Substitutions in a minibinder against a Desulfolutivibrio thioredoxin domain

A loop tyrosine, bearing a broad aromatic ring just ahead of a pair of cysteines, was the most distinctive residue of the site on this thioredoxin domain-containing protein from Desulfolutivibrio. The structures and binding effects described here, however plausible, were computed rather than measured.

Target sequence: MAELPRVGDILPAFTLPAPGSAEDRAALGLTDNPAFGLGDVDGQCILFEVIGVYCVECHKQAPIFSRLHARLAKDAMLAGRVKMLAMAAGATEKEVEYLRAKGNYPFVVVNDPDYAAHKILGEPKTPFTMIVTREGKVLFAHLGVIADTASLYREFENMCR

Starting binder sequence: NEEKKKKIADALISQMLAYFVENGVSEKKAKKFLKDLKKRQLSVEEYLSAFQMVMMDIKEILQ

Here is the predicted structure of the unmutated complex.
């Protein structure tokens, strides 16, 4: 896209490398295929964050979304309906493993080593956060840190049941 | 300015290379990592972040 996705847009089709661990694949409901699209994720909505491994603003976002992830896990209605996913643009597999182990990312992170998906999404600066349906419809889009997740939670309640 | 930012980035890359080699990372692996890192067109702030993270966790990031 020549510009960043906005609410109401339908994202172009793209694929992402499947996460390497069976646990991460199971968390998203994925098969053993080496690549997946958003439509393969087992949820009504995907909170999809584009990050950079060394992005300072992303490091500010990570603990906030870690708390959001924990809150979603305790929500009997939303836990199975909202899936969280980050794409680390340009990252190596080792860098993704590092973020998952030490970077405040208790949810799935995949890499985009050749920037293919990043380019399709309009080359956003990071962090860039969307709520998308499996069909790629953009329900929410925000460039930059989201400090107050209450509005995100209302969007989940309104549109991801 | 862009020329000053590039000089700072190049200096940080040079410092990271020296650090990697001193800490037992093969020169080949260190240079590959830094070549790939340069392709990401990081800001100076992001290069500083990268250096800090690698200093703390060189094994986990480069191995």

That tyrosine, the target's Tyr54, initially met Leu37 from the binder's second helix and Glu46, Ser49, Ala50 and Met53 from its third. The target's Tyr98 and Lys102 lay on a helix facing the binder's Asp57 and Glu60. Each variant was built on the best design so far, the incumbent, and compared with it. Substitutions always refer to the binder.

The first variant combined Phe33 to Arg with Glu60 to Tyr, and predicted binding was far weaker. Phe33, in the second helix, had grazed the target's Tyr54 and Glu95, while Glu60, in the fourth, had rested on Tyr98 and formed a salt bridge with Lys102. The variant could not be placed reliably on the target, and either change might have been responsible.

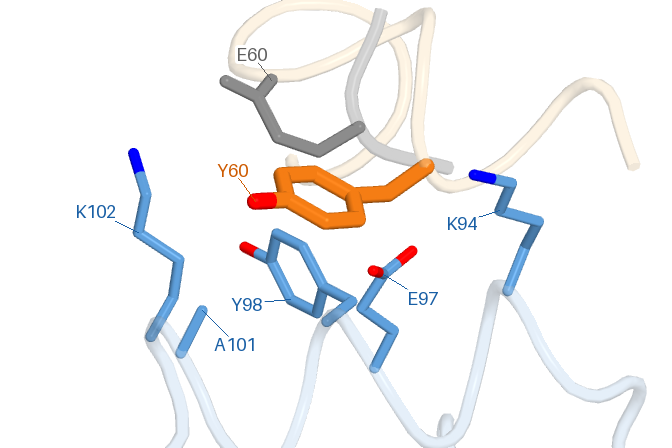
Glu60 to Tyr near the target's Tyr98 and Lys102, with the old side chain gray, the new one orange and target residues blue. Dashes in these pictures mark polar contacts in a single prediction; a bond that most other predictions lack is treated as absent in the text.

Arg40 to Leu was predicted to impair binding severely. From the second helix, the arginine had made a hydrogen bond to the target's Gly90 backbone and a salt bridge with Glu95. A leucine side chain can do neither, which probably explained why no dependable complex emerged.

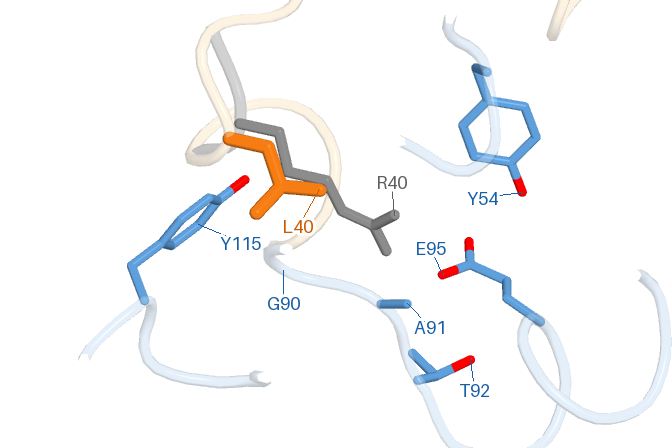
Arg40 to Leu, laid onto the earlier design's pose, near the target's Gly90, Glu95 and Tyr115.

With Met53 to Leu, the modelled interaction got weaker. Leucine still lay against the target's Tyr54 and Tyr98, but the binder's Glu60 lost its packing against Tyr98. A branched side chain may have fitted between the rings less comfortably than flexible methionine.

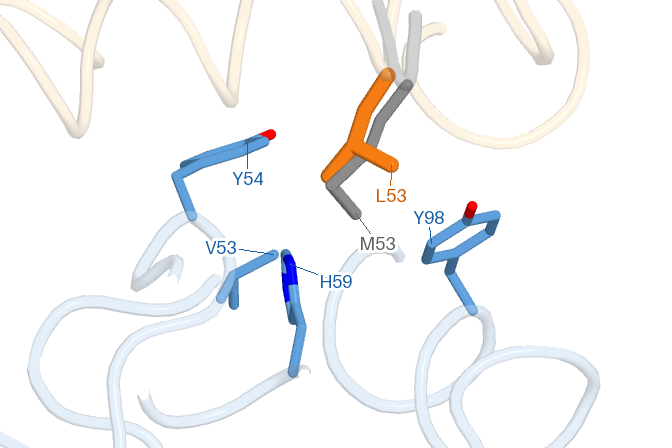
Met53 to Leu among the target's Tyr54, His59 and Tyr98.

Glu45 to Pro together with Gln63 to Thr was predicted to weaken binding. In the third helix, proline only brushed the target's Val56, against which glutamate had packed. At the binder's tail, a faint contact with the target's Lys94 became a backbone hydrogen bond, but Glu60 again lost its hold on Tyr98. The new bond evidently did not offset the costs.

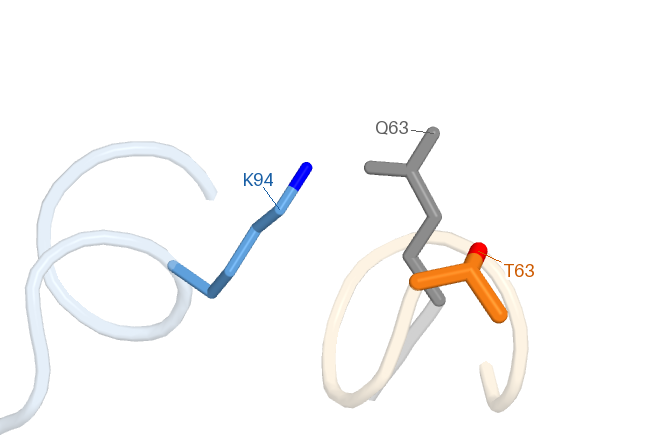
Gln63 to Thr beside the target's Lys94.

Phe33 to Ile was predicted to bind far more weakly. It yielded no trustworthy binding geometry, although the phenylalanine had made only glancing contact with the target's Tyr54 and Glu95. Perhaps the ring supported the binder's own fold, a role that neither isoleucine nor the earlier arginine could fill.

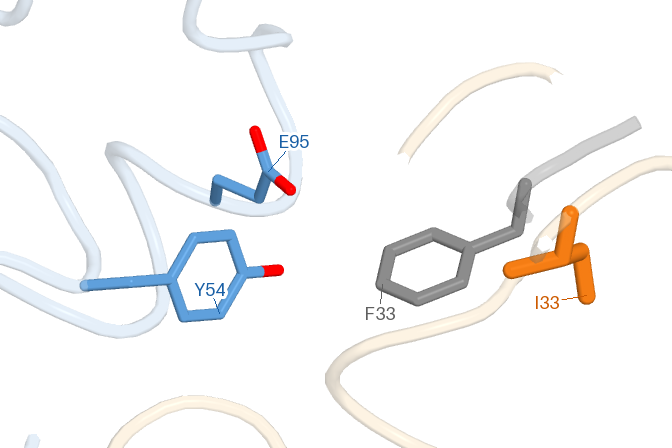
Phe33 to Ile near the target's Tyr54 and Glu95.

Pairing Glu45 to Lys with Met53 to Lys made the modelled interaction much weaker. The original residues had covered the target's Val56 and its two tyrosines, respectively, and the variant found no convincing fit. Burying a charge at position 53 would be costly, though the charge reversal at 45 could also have contributed.

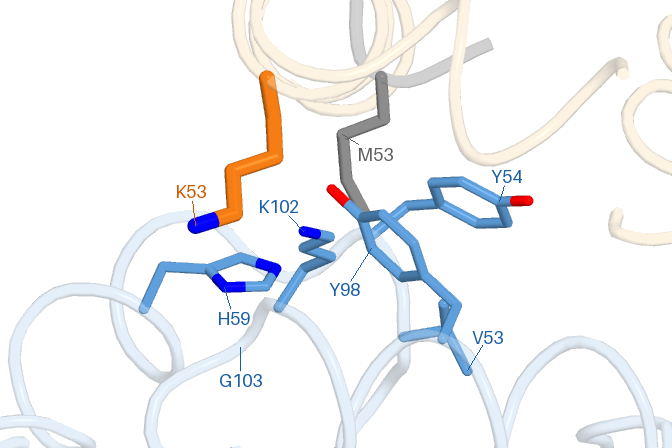
Met53 to Lys near the target's Tyr54, Tyr98 and Lys102.

Next came Leu37 to Phe with Leu42 to Phe, for which predicted binding was much weaker. Leu37 had pressed against the target's Tyr54, and Leu42, in the following loop, had skimmed it. The variant's placement was uncertain, but two added rings may have crowded the tyrosine. The starting design was still the incumbent.

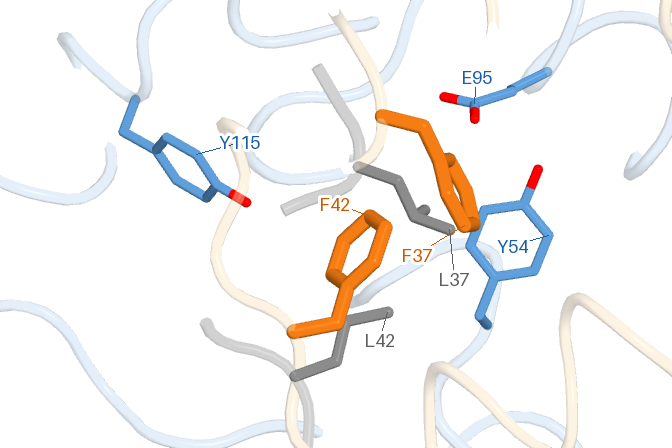
Leu37 to Phe and Leu42 to Phe near the target's Tyr54, Glu95 and Tyr115.

Ser49 to Met with Glu60 to Gly was predicted to strengthen binding. Serine had made a hydrogen bond to the target's Tyr54 backbone, whereas methionine spread across Tyr54, Val56 and His59, and the binder's Met53 now reached His59 too. Glycine gave up the salt bridge with Lys102 and only grazed Lys94 and Tyr98, while the binder's Asp57 lost its hydrogen bond to Tyr98. Broader nonpolar packing plausibly outweighed these polar losses, although neither substitution was tried alone. This variant became the incumbent.

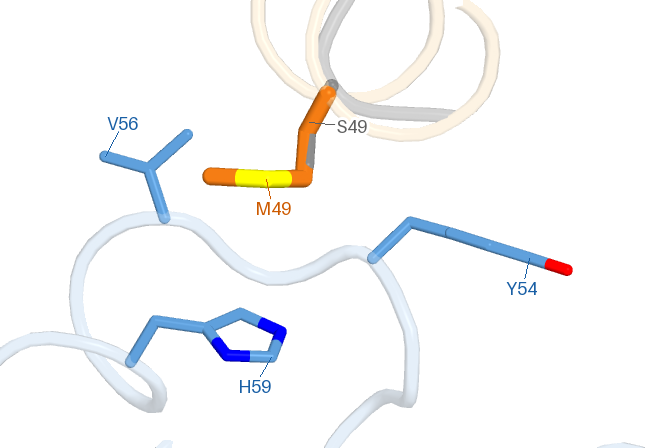
Ser49 to Met beside the target's Tyr54, Val56 and His59.

Ala50 to Ile with Gln63 to Tyr was predicted to impair binding greatly. Ala50 had sat against the target's Tyr54, and Gln63 had only just reached Lys94. With no reliable complex to inspect, the cause remained open, but a snug fit for a methyl group might leave little room for isoleucine.

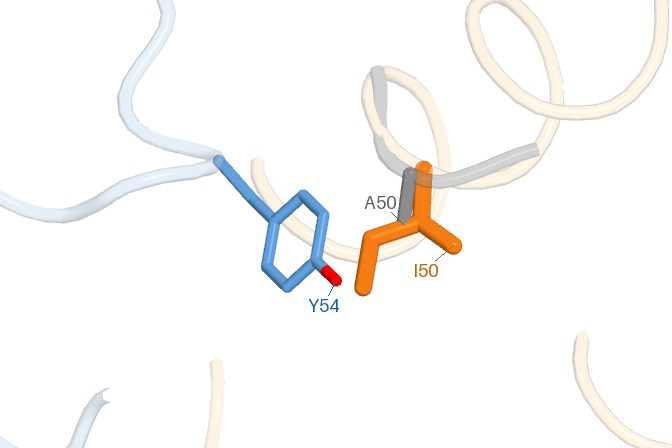
Ala50 to Ile beside the target's Tyr54.

The variant carrying Asp36 to Asn was predicted to bind more tightly. Aspartate, in the second helix, had made no lasting contact, while asparagine lightly touched the target's Gly90 and Thr92. Such faint contacts explained little, though removing a negative charge in the vicinity of the target's Glu95 may have helped. The substitution was carried forward.

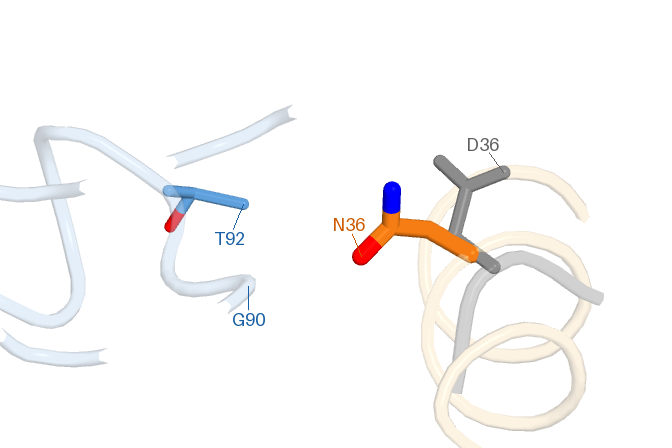
Asp36 to Asn near the target's Gly90 and Thr92.

When Leu42 to Phe was combined with Glu46 to Arg, predicted binding became far weaker. Both original residues had bordered the target's Tyr54, Glu46 more closely, and the variant had no well-defined place on the target. Phe42 had now appeared in two heavily weakened models, which made it suspect without clearing the longer, oppositely charged arginine.

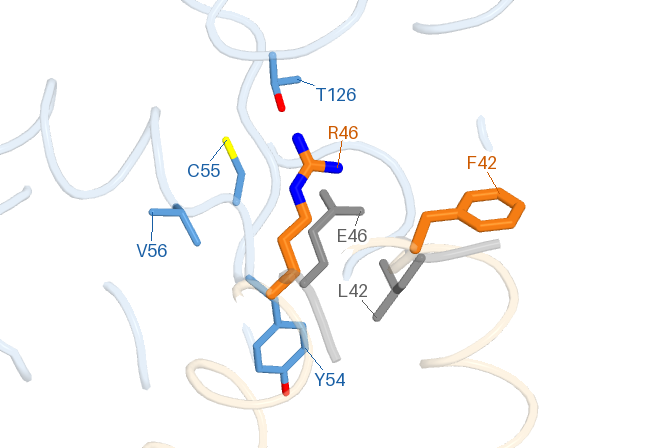
Glu46 to Arg and Leu42 to Phe near the target's Tyr54, Cys55 and Val56.

Met55 to Arg with Leu62 to Val was predicted to improve binding. These positions, in the third and fourth helices, had no persistent contact with the target before or after, so contacts did not explain the gain. An effect on the binder's own structure or charge was possible. Both substitutions joined the incumbent.

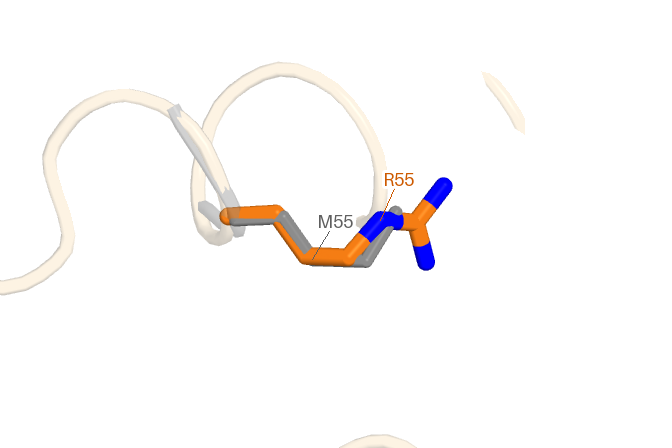
Met55 to Arg, with no target residue close enough to draw.

Gln41 to Gly left predicted binding essentially unchanged. Neither residue engaged the target, and this loop position apparently tolerated the loss of its side chain. The incumbent kept glutamine.

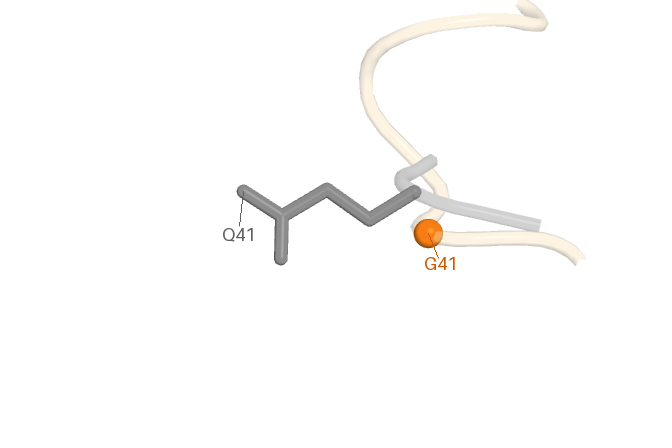
Gln41 to Gly, with no target residue within drawing range.

Ile61 to Leu with Gln63 to Asn gave a weaker modelled interaction. Leucine in the fourth helix leaned on the target's Tyr98 as isoleucine had, and asparagine brushed Lys94 as glutamine had. The unchanged partners offered no explanation, leaving a subtle difference in fit as one possibility.

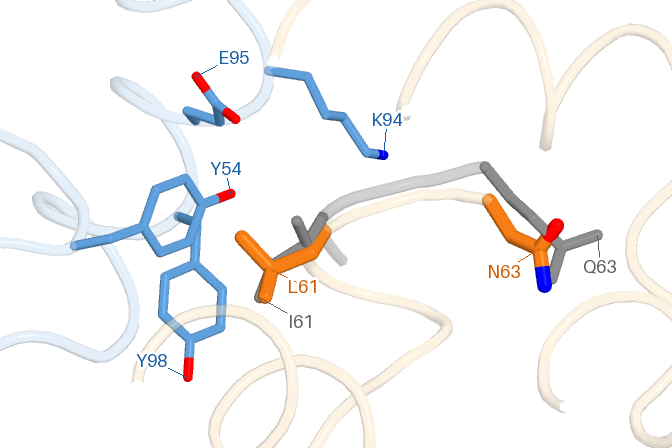
Ile61 to Leu and Gln63 to Asn near the target's Tyr54, Lys94 and Tyr98.

Glu22 to Lys, also paired with Gln63 to Asn, was predicted to bind more weakly. Position 22, in the first helix, stayed clear of the target, and position 63 kept its faint touch on Lys94. Contacts again gave no reason, although the shared asparagine was a candidate.

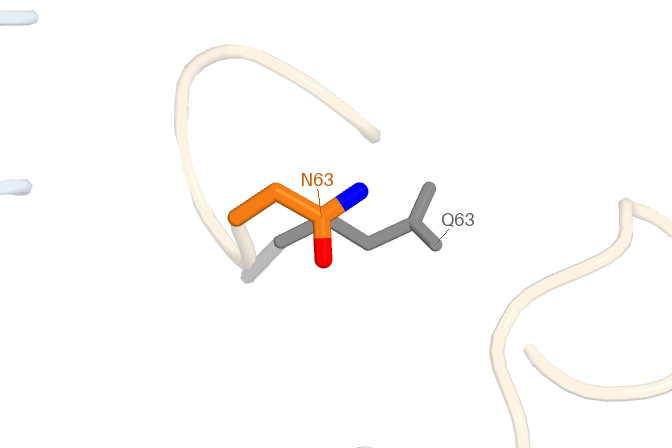
Gln63 to Asn, with no target residue near enough to show.

After Glu27 to Lys, predicted binding was about the same. This second-helix position made no sustained contact with either charge, which fitted the lack of effect. The substitution was not retained.

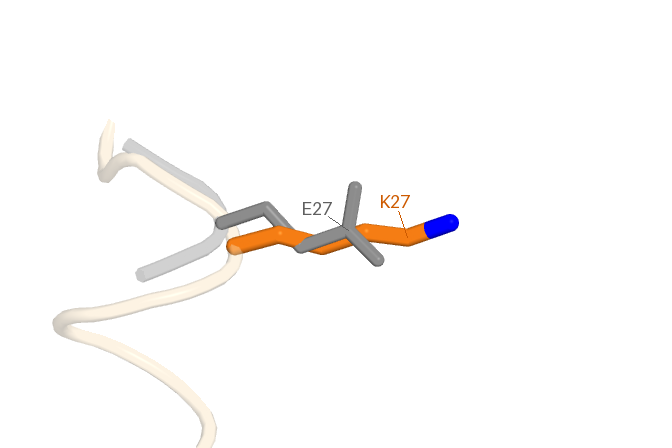
Glu27 to Lys, with no target residue close enough to appear.

Tyr19 to His with Gln63 to Asn was predicted to weaken binding sharply, even though asparagine this time made a backbone hydrogen bond to the target's Lys94. Neither residue at position 19, in the first helix, held any contact with the target. The loss exceeded those of the other Asn63 variants, suggesting that Tyr19 might help organize the binder itself.

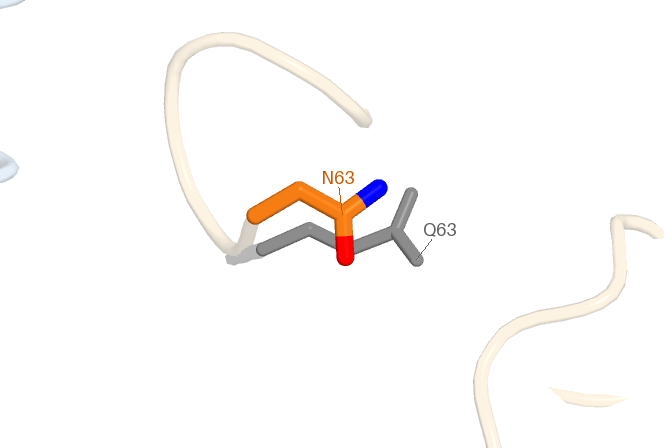
Gln63 to Asn, with no target residue in drawing range.

With Leu37 to Asn and Ala50 to Pro, the modelled interaction got far weaker. Both original residues had packed against the target's Tyr54, and no credible arrangement of the complex remained. Asparagine would offer the ring a polar neighbor, and proline could disrupt the third helix, so either might have caused the loss.

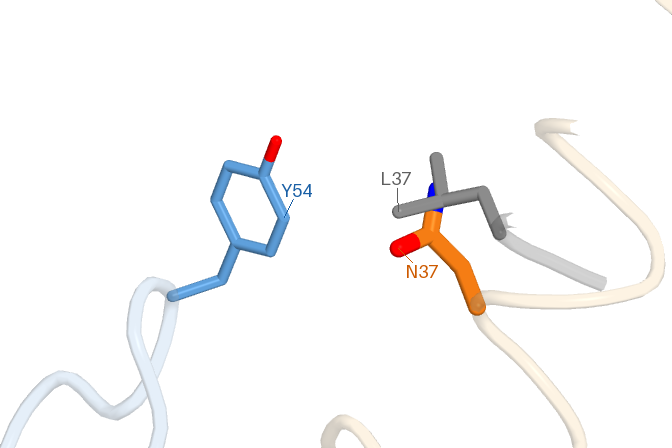
Leu37 to Asn beside the target's Tyr54.

The best design overall therefore carried Asp36 to Asn, Ser49 to Met, Met55 to Arg, Glu60 to Gly and Leu62 to Val. It was predicted to bind far more tightly than the starting design, with a confidently modelled interface.

Final binder sequence: NEEKKKKIADALISQMLAYFVENGVSEKKAKKFLKNLKKRQLSVEEYLMAFQMVRMDIKGIVQ

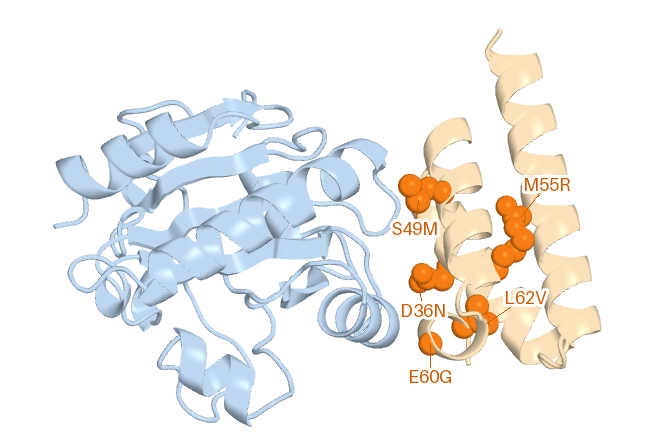
The whole final complex, with the target pale blue, the binder pale orange and side chains that differ from the start as orange spheres.

For this target, the predictions favored close, largely nonpolar packing around Tyr54, supplied by the binder's Leu37, Glu46, a small Ala50 and flexible methionines at 49 and 53. The methionines also reached the target's His59, while the binder's Met49 and Glu45 covered Val56, and its Met53, Asp57 and Ile61 covered Tyr98. Charged side chains served at either flank: Arg40 paired with the target's Glu95, bonded to the Gly90 backbone and rested against Tyr115, and Asp57 paired with Lys102. Neutral asparagine was preferred to aspartate at 36, and a salt bridge from position 60 was dispensable in the presence of Met49.

The predictions argued most directly against leucine at 40 or 53 and isoleucine at 33. Less certainly, because the evidence came from paired substitutions, they disfavored added bulk, positive charge or proline around the target's Tyr54, and replacement of the binder's Tyr19 or Gln63.